# Fitting an antibody to a proline-rich patch of a DUF1573 protein

How does an antibody take hold of a surface made mostly of loops, where prolines and small hydrophobic side chains lie among charged groups and exposed backbone? Covering the nonpolar parts is generally favorable, but any polar group that loses its water along the way needs a new partner. That is the problem posed by our target, a DUF1573 domain-containing protein from a Saprospiraceae bacterium.

The target sequence is: MKNLGPVLTCTLIMPLFLAFTSPLPVHFDKAEHDFGIIAQGIPQKAVFILKNTSDQPLILKRVKGSCGCTATSHTQEPIVPGASTEIEATYNAKSIGSFTKTISVHTNLQDEPFVLTIKGTVKPAE

The starting binder, an antibody Fv with VH and VL chains, is: VH: QVQLQESGPGLVAPSQSLSITCTVSGFSLTSDHVNWVRQPPGKGLEWLGMILLDGRTRYNSALKSRLSISKDNSKSQVFLKMNSLHTDDTARYYCARSWKAVLLYWGQGTTVTVSS VL: DIVLTQSPASLSASVGETVTITCRASGNVDSLLAWYQQKQGKSPQLLVYYASKLLDGVPSRFSGSGSGTQYSLKINSLQPDDFGSYYCQHSLIPSTFGGGTKLEIK

Every structure and outcome here is a computed prediction, and none comes from an experiment. Numbering is sequential along each chain and follows no antibody scheme. Binder residues are marked VH or VL, and all others belong to the target. Each design is made from the best one so far, the incumbent, and compared with it.

At the start, VL L32 lies against target P57, I59 and P78, while VH H33 covers V80 and P81 and hydrogen-bonds to the P81 backbone. Salt bridges join VH R58 to D55, VH K100 to E77, and VL D30 to K61.

## Around target P81 and P78

Would VH L52->W with VL K53->Q make a stronger or a weaker candidate for binding? Weaker, the prediction says. The tryptophan keeps leucine's contact with P81 and extends to D55, and VL L92 now meets Q56. But VH R58 stops resting against D55, VH R56 loses its hydrogen bond to the S54 backbone, and the glutamine gives up lysine's faint touch on Q76 and E77. The bulky indole may disturb its neighbors, or the positive charge may be missed. We cannot separate the two, and neither substitution is kept.

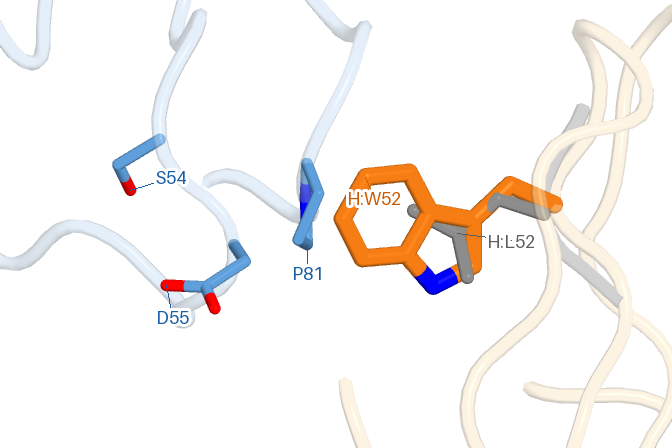
VH L52->W with target S54, D55 and P81, showing the old side chain in gray, the new one in orange and the target residues in blue. The close-ups each come from a single predicted structure, whose polar contacts are dashed; the text follows the consensus of the predictions, so the two can differ.

Would you call VL Y50->L a gain, a loss or neutral for binding? A predicted gain, and this design becomes the incumbent. The tyrosine in CDR-L2 lies against I59 and P78. Leucine touches only P78, but VH A101 now reaches that proline too. Perhaps removing the ring lets the neighboring loops settle more comfortably around it.

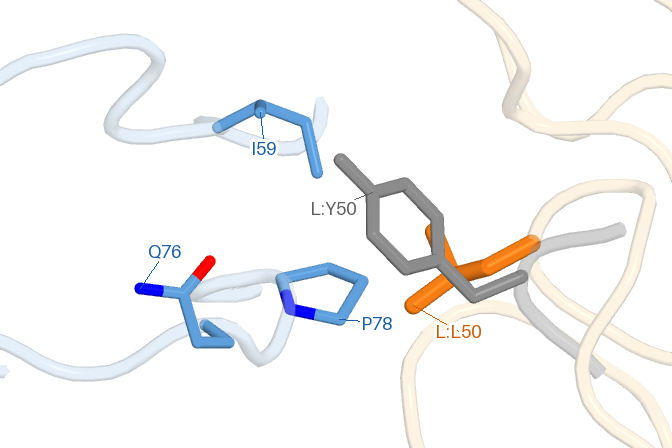
VL Y50->L with target I59, Q76 and P78.

## CDR-H2 and CDR-L3

Should we expect VH R58->Y with VL I93->P to boost binding? No, expect a large decline, so the incumbent stays. Beforehand, the arginine lies along D55 and pairs with its charge, while the isoleucine's backbone hydrogen-bonds to Q56. The variant cannot be placed reliably on the target, which leaves no new contacts to read. Chemistry makes both substitutions suspect, since tyrosine has no positive charge, and proline restricts the backbone and lacks an amide hydrogen.

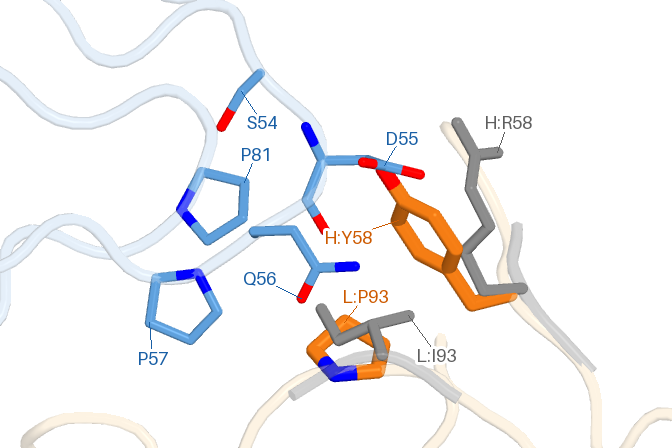
VH R58->Y and VL I93->P, laid onto the earlier design's pose, with target S54, D55, Q56, P57 and P81.

What about VH D54->N: gain, loss or wash? A computed loss, and we leave it behind. The aspartate only grazes G82, and the asparagine makes no lasting contact. Yet VH L52 comes away from P81, and VH R56 loses its hydrogen bond to the S54 backbone. One inference is that the aspartate helps hold CDR-H2 in the shape its neighbors need.

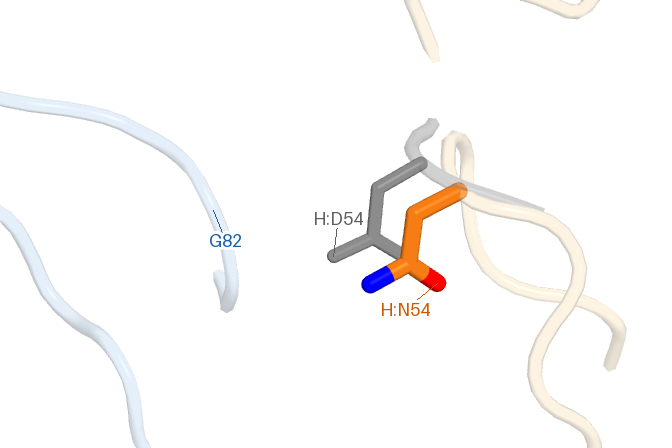
VH D54->N beside target G82.

Is VH R58->T expected to increase affinity? No, a decrease is expected, and the arginine stays. Short, neutral threonine loses both the salt bridge and the close packing with D55. VL I93 gains contact with Q56 and P57, apparently without making up the difference. Because this substitution comes alone, it gives more direct evidence that a long, positive side chain suits this position.

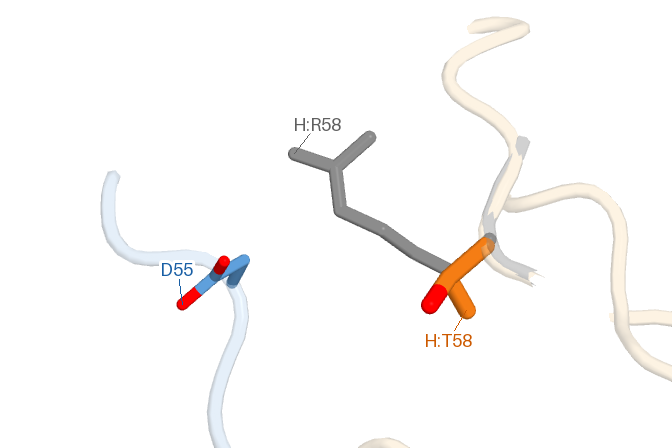
VH R58->T beside target D55.

## Facing target P57, E77 and P78

Does VH A101->M give us a stronger candidate or a weaker one? Weaker, as modelled, so we keep alanine. This CDR-H3 residue sits against P57 and P78. Methionine retains both and adds V80 and P81, while VL L92 picks up P57. The contacts alone do not explain the decline, though fitting a long, flexible side chain here may cost more than the added packing returns.

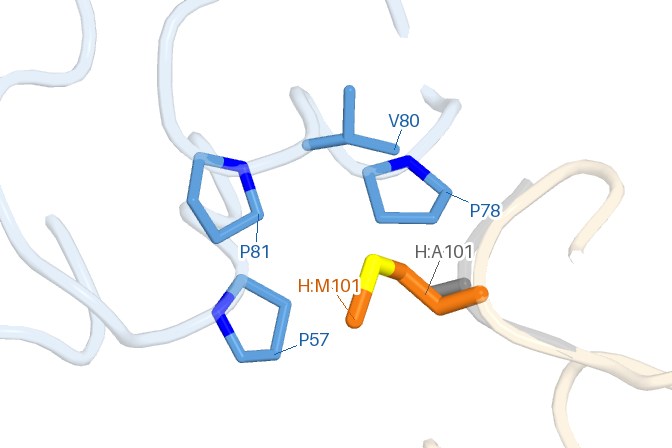
VH A101->M with target P57, P78, V80 and P81.

How would you class VL L50->G, as gain, loss or neutral? About neutral in the prediction, and leucine remains in the incumbent. Glycine gives up the contact with P78, while VL K53 forms a salt bridge with E77 that may compensate. With glycine roughly matching leucine, the earlier gain at this position plausibly owes more to removing tyrosine than to anything leucine supplies.

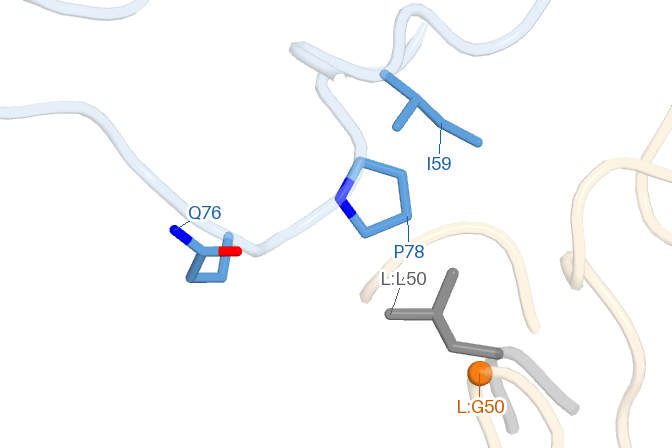
VL L50->G with target I59, Q76 and P78.

Should we look for a boost in binding from VL Y49->R? Yes, a boost is predicted, and we carry the substitution forward. The tyrosine, a framework residue, only brushes E77. Arginine forms a salt bridge with it, and VL K53 now does so as well. With VH K100 already there, this glutamate appears to welcome a cluster of positive side chains drawn from both chains.

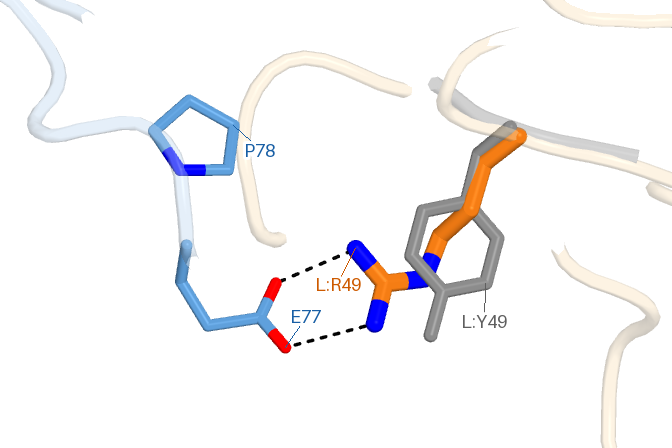
VL Y49->R with target E77 and P78.

Is VH L52->G with VL R49->K a gain, a loss or a wash? A predicted loss, so the incumbent holds. Glycine gives up leucine's contact with P81, although VL I93 now touches that proline. Lysine preserves arginine's salt bridge to E77, but VH K100 and VL K53 lose theirs. The missing nonpolar contact, the disrupted charge cluster or both could be responsible.

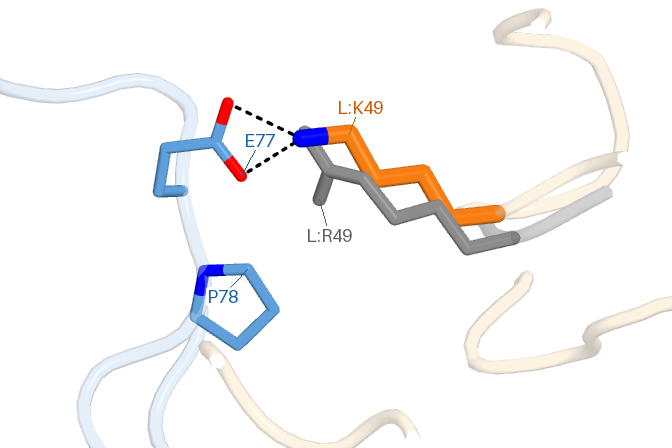
VL R49->K with target E77 and P78.

Do we expect higher affinity from VH A101->V with VL R49->Y? No, lower affinity is expected, and neither is adopted. Valine touches P57 and P78 just as alanine does, whereas restoring the tyrosine removes that position's salt bridge to E77. The reversal undoes an earlier gain and could account for the result, so valine's own effect remains unknown.

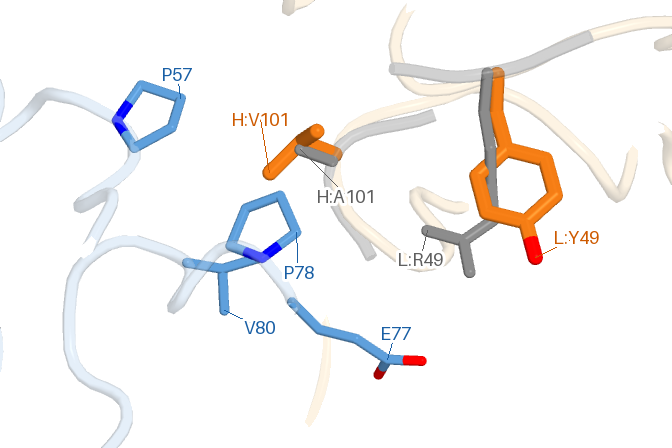
VH A101->V and VL R49->Y with target P57, E77, P78 and V80.

## Along the target's D55 to I59 stretch

Would VH V102->N with VL I93->S strengthen or weaken the candidate? It weakens predicted binding, and the incumbent is unchanged. Neither valine nor asparagine at VH 102 has a steady hold on the target. Serine keeps the backbone hydrogen bond to Q56 but loses isoleucine's packing against P57. That lost nonpolar contact is a plausible cause, although the asparagine could also affect CDR-H3 indirectly.

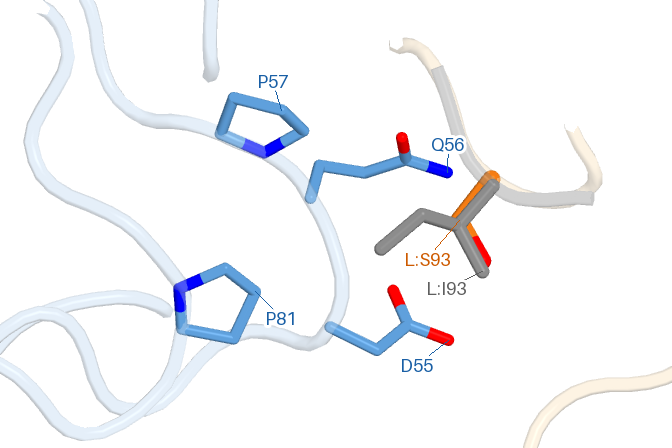
VL I93->S with target D55, Q56, P57 and P81.

Where does VH L52->Y with VH L53->Q belong, under gain, loss or neutral? Under gain, by the computation, and both enter the incumbent. Tyrosine retains the contact with P81, lies against D55 and hydrogen-bonds to the D55 backbone. At VH 53, leucine's packing against G82 gives way to glutamine's light touch on P81 and G82. A ring bearing a hydroxyl seems well suited to a proline next to exposed backbone, but with two substitutions made together we cannot assign the credit.

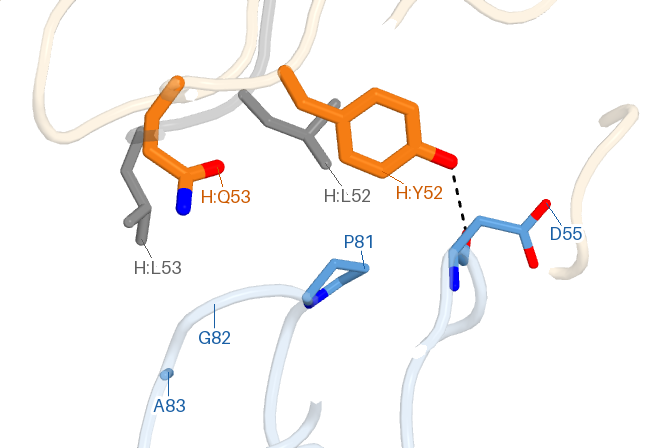
VH L52->Y and VH L53->Q with target D55, P81, G82 and A83.

Should we expect VL L32->Y to improve binding? No, a large decline is predicted, and leucine stays. This CDR-L1 leucine spans P57, I59 and P78, whereas tyrosine holds only I59 and P78. VH A101 also loses P57, and VL D30 no longer rests against N108. The longer, flat side chain probably fits this nonpolar patch poorly and displaces its neighbors in both chains.

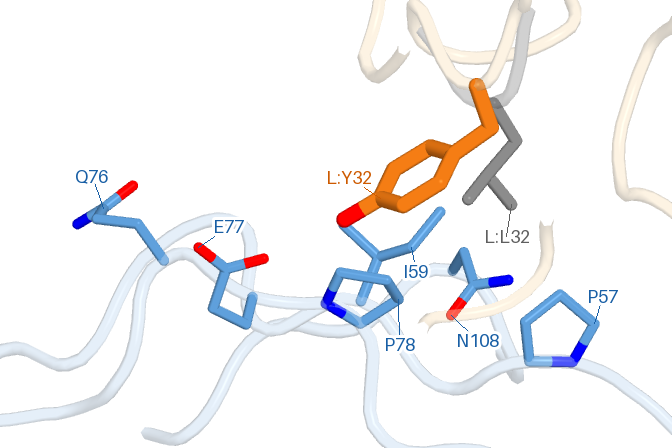
VL L32->Y with target P57, I59, Q76, E77, P78 and N108.

Is VH Y52->R likely to raise affinity? No, the modelled affinity falls, so we retain tyrosine. Arginine still touches P81 and forms a salt bridge with D55, and VL L92 gains contact with Q56. However, tyrosine's packing and backbone hydrogen bond at D55 disappear, VH R58 no longer lies against D55, and VH R56 loses its bond to the S54 backbone. Those same neighbors suffer in the tryptophan design, which suggests that both side chains crowd this part of CDR-H2.

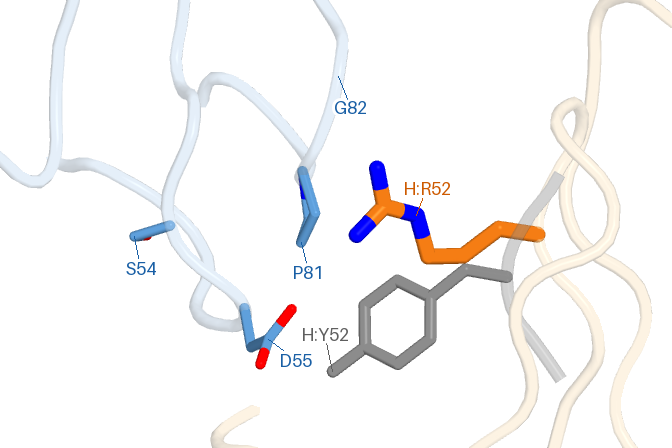
VH Y52->R with target S54, D55, P81 and G82.

## The whole interface

The best design overall carries VH L52->Y, VH L53->Q, VL Y49->R and VL Y50->L. It is predicted to be a far better binder than the starting antibody, and its interface is modelled with confidence.

Its sequence is: VH: QVQLQESGPGLVAPSQSLSITCTVSGFSLTSDHVNWVRQPPGKGLEWLGMIYQDGRTRYNSALKSRLSISKDNSKSQVFLKMNSLHTDDTARYYCARSWKAVLLYWGQGTTVTVSS VL: DIVLTQSPASLSASVGETVTITCRASGNVDSLLAWYQQKQGKSPQLLVRLASKLLDGVPSRFSGSGSGTQYSLKINSLQPDDFGSYYCQHSLIPSTFGGGTKLEIK

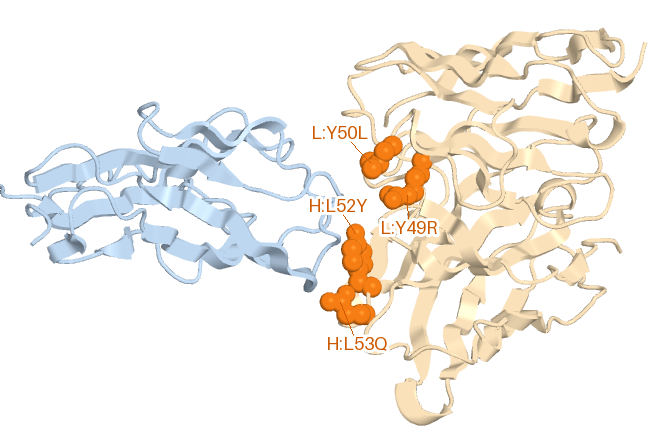
The whole final complex, with the target in pale blue, the binder in pale orange and the side chains that differ from the start as orange spheres.

So what does this target want from a binder? Over P57, I59 and P78, the predictions favor modest aliphatic side chains, with leucine at VL 32 and alanine at VH 101. At VL 50, leucine and glycine do about equally well. Around P81, the favored design keeps VH H33 and pairs tyrosine at VH 52 with glutamine at VH 53. It also keeps isoleucine at VL 93 beside Q56.

Among the charges, the predictions favor arginine at VH 58 for D55, and arginine at VL 49 alongside VL K53 and VH K100 for E77. They also favor keeping VH D54, though it scarcely meets the target. VL D30 pairs with K61 and VH R56 bonds to the S54 backbone, but like VH H33 they are untested by substitution.

The same predictions argue against tyrosine at VL 32 or VL 50, methionine at VH 101, arginine at VH 52 and removing the charge at VH 58, especially through tyrosine combined with proline at VL 93. An added contact or salt bridge does not guarantee a predicted gain here, so judge each substitution also by what its neighbors keep or lose.